# A helical minibinder for a Sphaerotilaceae cytochrome C

The starting design is a 72-residue minibinder that lays two helices against cytochrome C from Sphaerotilaceae.

Target sequence: MATKRSGAARMPARAVTTLAALALAATAAHAGRDTSRLPPNGHTPQLNYLQYCSGCHREDGRGAPAKGIPNMRGVLGHFLRVDGGREFIVKVPGVSHTPLADSDVAALMNWLLAGIAQPSTPSGTAPYTADEIARLRRERLVDVPGTRKQLVERLHGMGHAL

Starting design: PVNLTPEERAAVKQIFDDLYKALKKVRDVIDRLEDIRDGDGENADEIQEAIDILEAIRQAILNLMVEVNALL

The two are predicted to dock like this:
Amino acid sequence: MATKRSGAARMPARAVTTLAALALAATAAHAGRDTSRLPPNGHTPQLNYLQYCSGCHREDGRGAPAKGIPNMRGVLGHFLRVDGGREFIVKVPGVSHTPLADSDVAALMNWLLAGIAQPSTPSGTAPYTADEIARLRRERLVDVPGTRKQLVERLHGMGHAL
Amino acid sequence: PVNLTPEERAAVKQIFDDLYKALKKVRDVIDRLEDIRDGDGENADEIQEAIDILEAIRQAILNLMVEVNALL
């Protein structure tokens, strides 16, 4: 094996371990904060999507389906057609646990449904509000993959490809 | 918000759009390197080092987009 190890060759093993521990501790402390009362951050929905969502869902919403990250392009809005779907797309951990104010999450979801999700978003869909987002974020889904599977099976029975 | 002429505002919007195109290009390069890393266990650590640098570059471009948008 004739390759150098990435990053490890630049620092002694003890120094790398110490820096990683400090980074993990800072991340854990930040991740433990209650984000439900964060003030709006002043960013557009596009900038918030790029910052908090695109790492997994990519800049254009295509996801990484082979890695379990669903495509949203042209299909996300189909979830609004089945009972529980409107709640589900907010309750997924990538949305519900995001460190954004409820008003920013509402604007982000409305932006997704108006753009990346088109044309799947039903005509006359009520926009999300900060109050609705707050209510939905209070309770976590226990079985996210199982819930998604059930909703998708219903949508397939209605003739919607996902 | 900064006092921009209409011409300056249009130029700043174009800069934002160019940064967004660059952000997407960096994403495409990262995705290609991830595929190579996942298919080549022998070189995975060096490929990961390049990916880590590119992720830092992607974040820097996004930070610039935030700053540029603040001018609008």
């Amino acid at each position: 094996m004739a390759t150098k190890r990435s990053g490890a060759a630049r620092m002694p093993a003890r120094a790398v371990t110490t820096l990683a521990a400090l980074a993990l501790a800072a991340t854990a402390a930040h991740a433990g904060r209650d984000t439900s009362r964060l003030p709006p951050n002043g960013h557009t929905p596009q900038l918030n999507y790029l910052q908090y969502c695109s790492g997994c869902h990519r800049e254009d919403g295509r996801g990484a389906p082979a890695k379990g990250i669903p495509n949203m392009r042209g299909v996300l809005g189909h979830f609004l057609r089945v009972d529980g779907g409107r709640e589900f797309i907010v309750k997924v951990p990538g949305v519900s646990h995001t460190p954004l104010a409820d008003s920013d999450v509402a604007a982000l979801m409305n932006w997704l449904l108006a753009g990346i999700a088109q044309p799947s978003t039903p005509s006359g869909t009520a926009p999300y509000t900060a109050d609705e987002i707050a209510r939905l974020r209070r309770e976590r889904l226990v079985d996210v993959p199982g819930t998604r599977k059930q909703l998708v099976e219903r949508l397939h029975g209605m003739g919607h490809a996902l | 918000p900064v006092n921009l002429t209409p011409e300056e505002r249009a130029a700043v919007k174009q800069i934002f759009d160019d940064l967004y195109k660059a952000l997407k290009k960096v994403r495409d390069v990262i995705d290609r390197l991830e595929d190579i890393r996942d298919g080549d266990g022998e070189n995975a650590d060096e490929i990961q080092e390049a990916i880590d640098i590119l992720e830092a570059i992607r974040q820097a471009i996004l930070n610039l987009m935030v700053e540029v948008n603040a001018l609008l």

Binder F16, Y20, L23, L62, M65, V66 and N69 gather around target L47 and L50, on a helix that also presents Q51. Further along the binder's first helix, charged residues face target loop residues R58, E59, R62 and K67. Every structure and outcome here is computed, not measured. Each variant is built on, and compared with, the incumbent, the best design so far.

## D31->N and L62->F

Binder D31 forms salt bridges with target R58 and R62, while L62, on the second helix, rests against target L50 and Q51. The variant ranks far lower and cannot be placed reliably on the target. Lost charge or added bulk could be responsible.

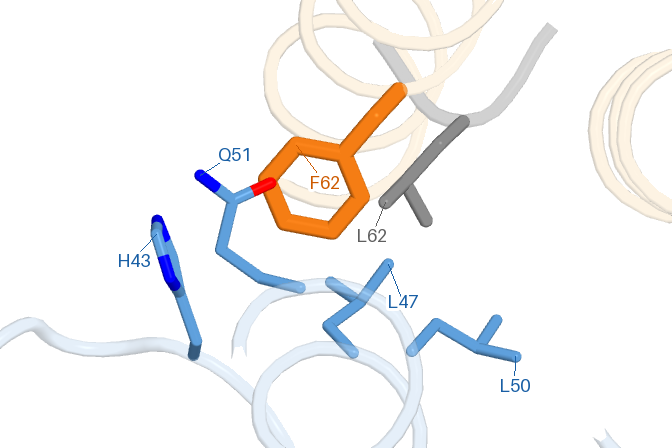
L62->F near target H43, L47, L50 and Q51, with the old side chain gray, the new one orange and target residues blue. Each close-up shows one of several predicted models, with close polar atoms joined by dashes; a bond that most other predictions lack is treated as absent in the text.

## L23->F and L62->F

Both binder leucines touch target L50, and L62 also meets Q51. This pair ranks lower. F23 additionally reaches target E59 and F62 reaches L47, but the binder moves, breaking salt bridges from its E34 to target R58 and from its own R58 to target E59. The rings may be too bulky for the original fit.

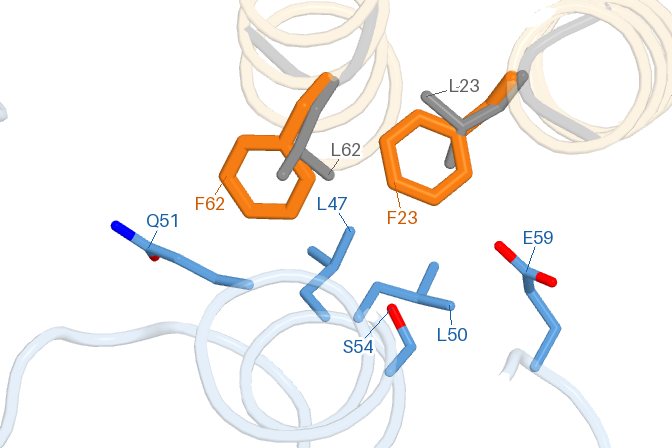
L23->F and L62->F with target L47, L50, Q51, S54 and E59.

## R32->D and D35->E

Neither of these first-helix residues keeps in contact with the target. The ranking is essentially unchanged, and the incumbent stays. The replacements also remain clear of the target, which probably explains why even a charge reversal is tolerated.

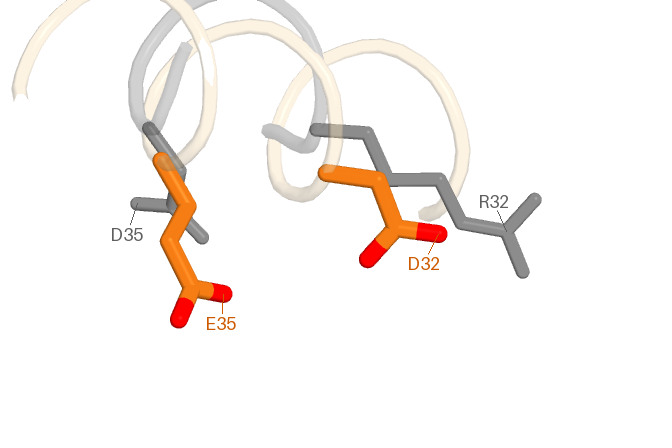
R32->D and D35->E, with no target residue near enough to draw.

## R27->E and D31->N

Binder R27 lies against target R58, despite their like charges, and forms a salt bridge with E59. D31 pairs with target R58 and R62. The variant ranks about level with the incumbent and is not kept.

The binder settles differently. E27 hydrogen-bonds to the backbone of target E59, though close to that acid and D60, and N31 only grazes the arginines. New interactions, including binder E55 with target R58 and binder Y20 with target E59, may offset the lost salt bridges.

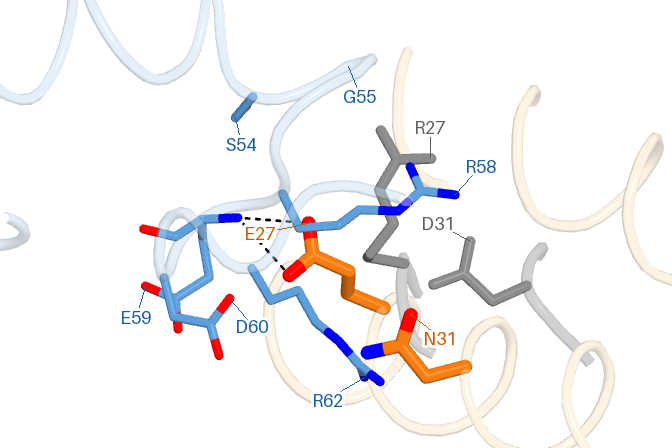
R27->E and D31->N with target S54, G55, R58, E59, D60 and R62.

## F16->Y and K24->L

On the first helix, F16 leans on target L47 and K24 on target E59. The variant ranks higher and becomes the incumbent. Y16 retains the L47 contact and adds a hydrogen bond to target Q46, while L24 still touches E59. A hydroxyl on the ring plausibly suits this mixed polar and nonpolar spot, but either substitution could account for the gain.

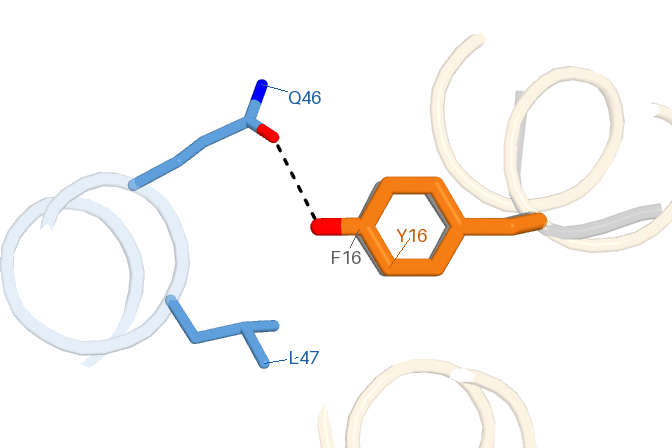
F16->Y beside target Q46 and L47.

## V66->K

Binder V66, on the second helix, contacts target H43 and L47. Lysine here ranks higher and is carried forward. It keeps both contacts and hydrogen-bonds to target Q51, while binder L23 trades target L50 for E59. The likely advantage is a long hydrocarbon stem that covers the leucine and delivers an amine to a polar neighbour.

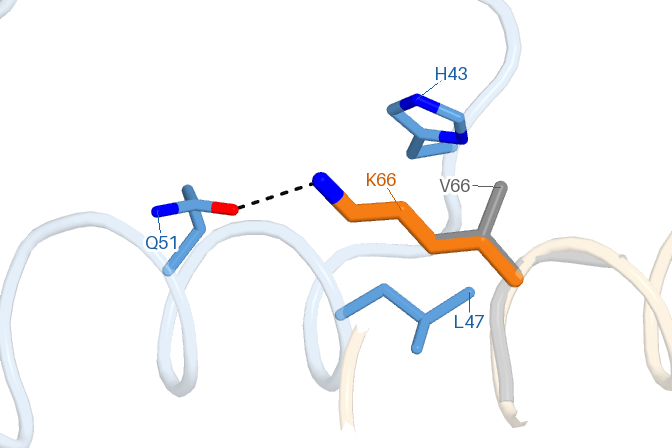
V66->K with target H43, L47 and Q51.

## Y20->S and D35->M

Binder Y20 covers target L50, and D35 now just brushes target K67. The result ranks far lower. S20 only skims target Q46, M35 finds no lasting partner, and binder M65 leaves target L47. Losing the large ring over L50 seems the likelier cause, although it is not tested alone.

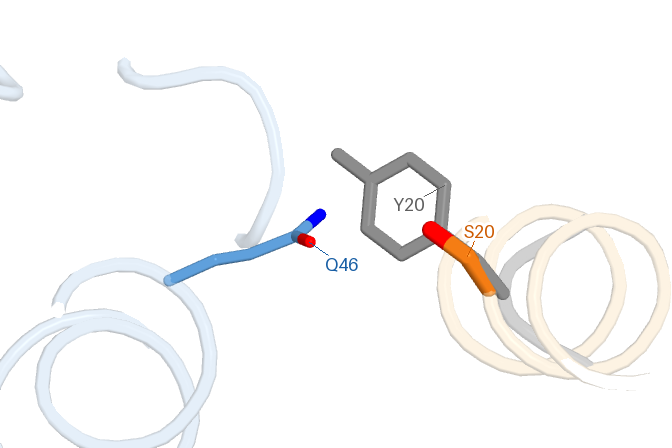
Y20->S near target Q46.

## R27->Y

The incumbent's R27 lies along target R58 and E59, pairing with the latter's charge. With tyrosine the design ranks far lower, and its placement is uncertain. A rigid, neutral ring presumably cannot replace the arginine's flexible reach to E59.

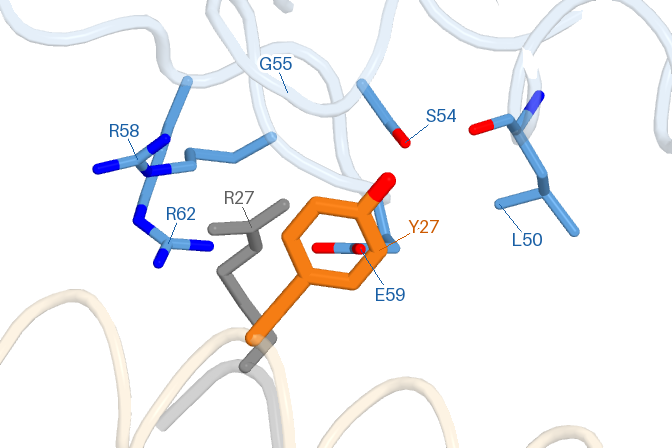
R27->Y overlaid on the incumbent's pose, with target L50, S54, G55, R58, E59 and R62.

## Y16->L

Binder Y16 touches target L47 and hydrogen-bonds to Q46. Leucine ranks far lower. It meets target T44 instead, and the binder is displaced, losing its Q59 hydrogen bond to target Q51 and its E34 salt bridge to target R58. New bonds from binder D17 and Y20 apparently do not compensate, suggesting that the aromatic ring helps set the orientation.

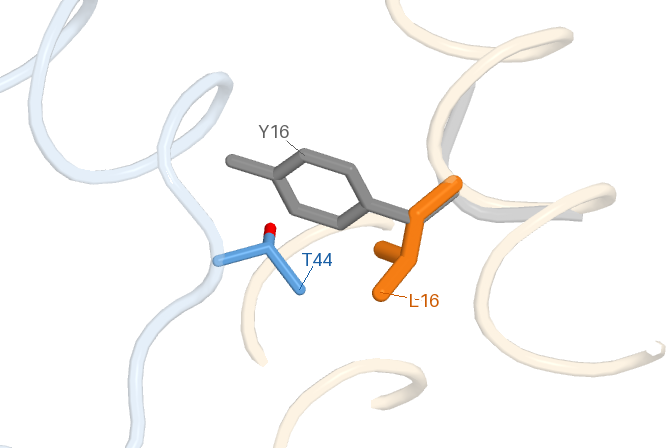
Y16->L beside target T44.

## L62->S

Binder L62 sits against target L50 and Q51. This substitution ranks far lower, with no dependable binding geometry. Serine is probably too small and polar to cover L50. Together with the phenylalanine variants, this suggests a preference for a medium-sized nonpolar side chain.

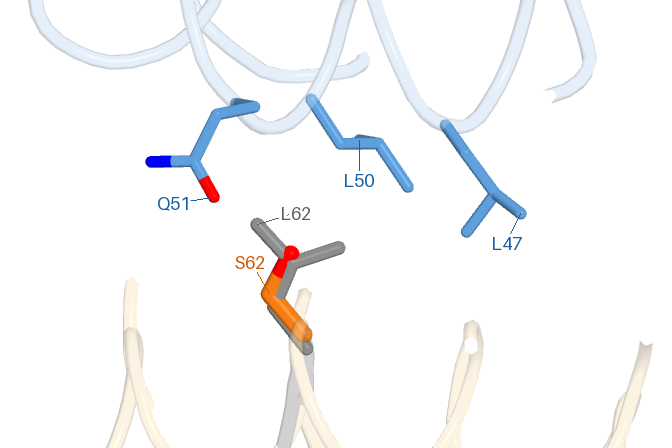
L62->S overlaid on the incumbent's pose, with target L47, L50 and Q51.

## R27->E and R58->M

Both binder arginines form salt bridges with target E59. Binder R58, on the second helix, also hydrogen-bonds to target S54 and the backbone of L50. The variant ranks far lower, and the prediction settles on no convincing complex. Removing both positive partners of E59 while adding an acid nearby is a plausible cause.

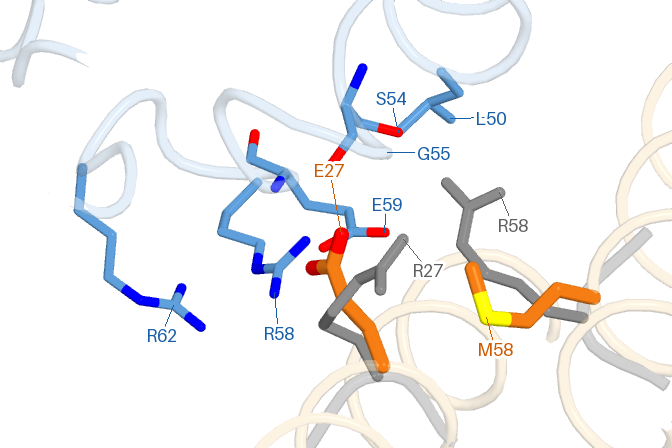
Binder R27->E and R58->M overlaid on the incumbent's pose, with target L50, S54, G55, R58, E59 and R62.

## R58->F and N63->T

Binder R58 bonds to target L50, S54 and E59, whereas N63 only grazes target Q51. Together the substitutions rank far lower. F58 makes just glancing contact with the arginine's former partners, and T63 has no consistent contact. Phenylalanine cannot reproduce those polar bonds, which probably matters more than the change at 63.

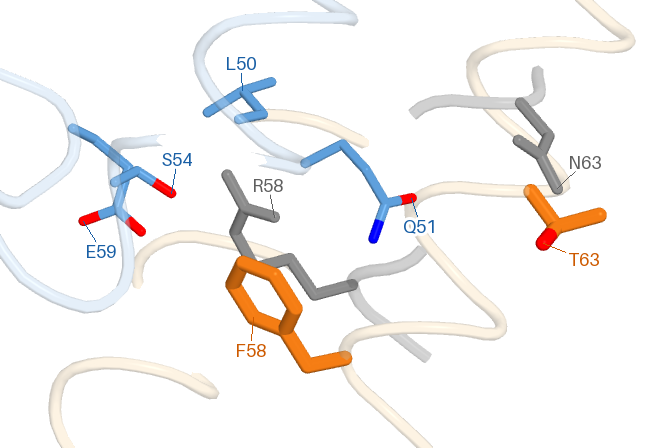
Binder R58->F and N63->T with target L50, Q51, S54 and E59.

## Y16->F and R27->M

Binder Y16 engages target Q46 and L47, and R27 engages target R58 and E59. The variant ranks far lower and has no trustworthy placement. Since the starting design accommodates F16, suspicion falls on the uncharged M27, though the lost hydroxyl may contribute.

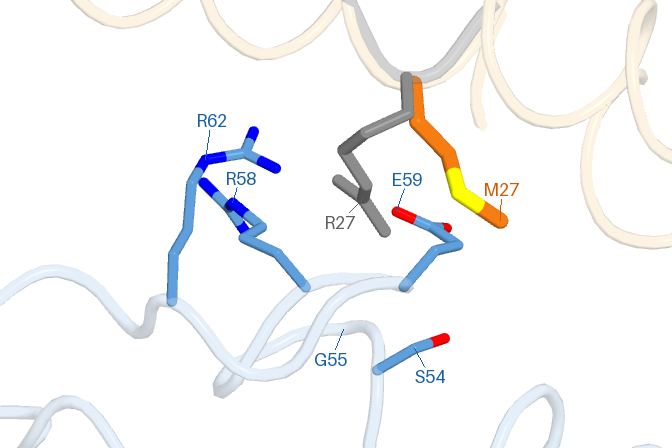
R27->M overlaid on the incumbent's pose, with target S54, G55, R58, E59 and R62.

## L23->I and I53->E

Binder L23 touches target E59, while I53, on the second helix, has no regular target contact. This variant ranks higher and takes over as incumbent. I23 still touches E59 and E53 stays off the interface, so the contacts do not explain the gain or assign it to either substitution.

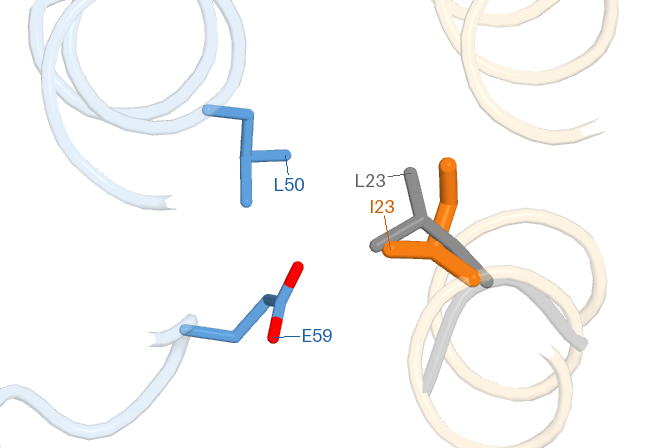
L23->I with target L50 and E59.

## R27->Y and Q59->N

Binder R27 still lies against target R58 and E59, and binder Q59 hydrogen-bonds to target Q51. The pair ranks far lower, leaving the binder's position unresolved. The shorter asparagine might miss Q51, but R27->Y alone gave a similar result earlier and may be sufficient.

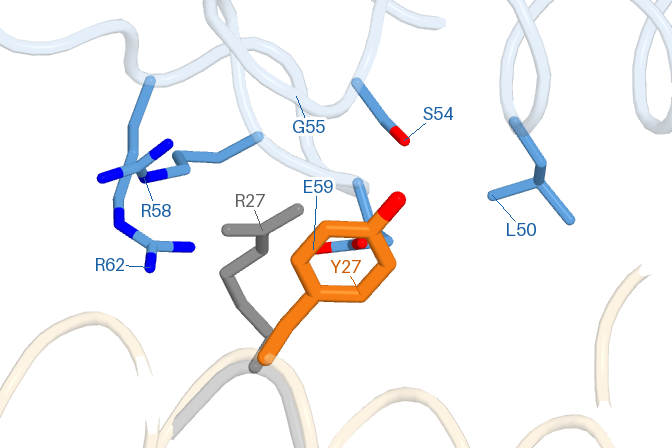
R27->Y overlaid on the incumbent's pose, with target L50, S54, G55, R58, E59 and R62.

## R27->E

Here the binder arginine that contacts target R58 and pairs with E59 is replaced on its own. The design ranks far lower. E27 hydrogen-bonds to target S54 but sits near the like-charged E59, and binder I23 moves from E59 to L50. Repulsion in place of a salt bridge is the likely cost. The earlier tolerance of E27 came in a different background, with D31->N and a rearranged interface that may have compensated.

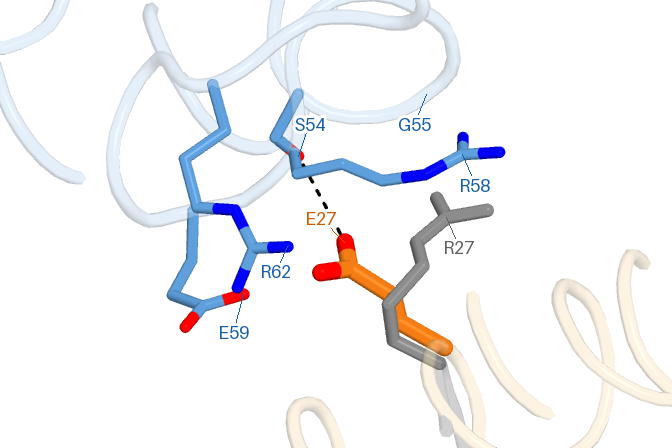
R27->E with target S54, G55, R58, E59 and R62.

## F16->Y, L23->I, K24->L, I53->E and V66->K together

The best design carries these five substitutions. It ranks far higher than the start, and its interface is predicted with confidence.

Final design: PVNLTPEERAAVKQIYDDLYKAILKVRDVIDRLEDIRDGDGENADEIQEAIDELEAIRQAILNLMKEVNALL

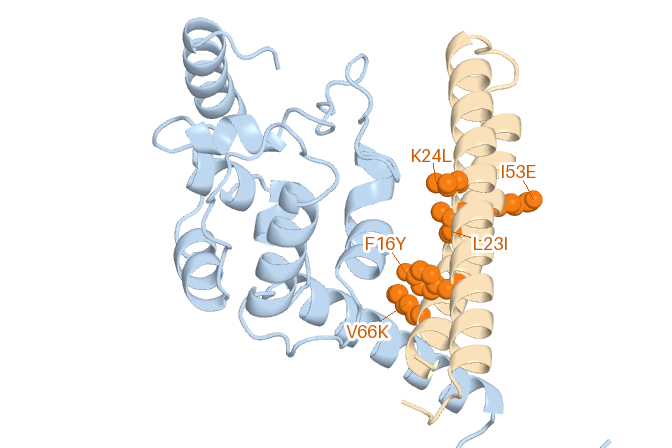
The final complex, with the target pale blue, the binder pale orange and side chains that differ from the start as orange spheres.

At the target helix, the predictions favor covering L47 and L50 while offering hydrogen bonds to the neighbouring glutamines. Tyrosine at binder position 16 reaches target Q46, and lysine at 66 and glutamine at 59 reach Q51. The predictions also favor a large ring at binder position 20 and leucine at 62, with M65 and N69 completing the cover.

At the target loop, they favor keeping binder R27 paired with target E59, flanked by I23 and L24, and binder R58 bonded to the backbone of target L50. Binder D31, E34 and D38 complement target R58, R62 and K67, although their individual value is not established.

The changes to avoid, on these predictions, are leucine at binder position 16, serine at 20 or 62, phenylalanine at 62, and replacing either arginine at 27 or 58. The evidence for position 20, position 58 and F62 comes only from paired substitutions.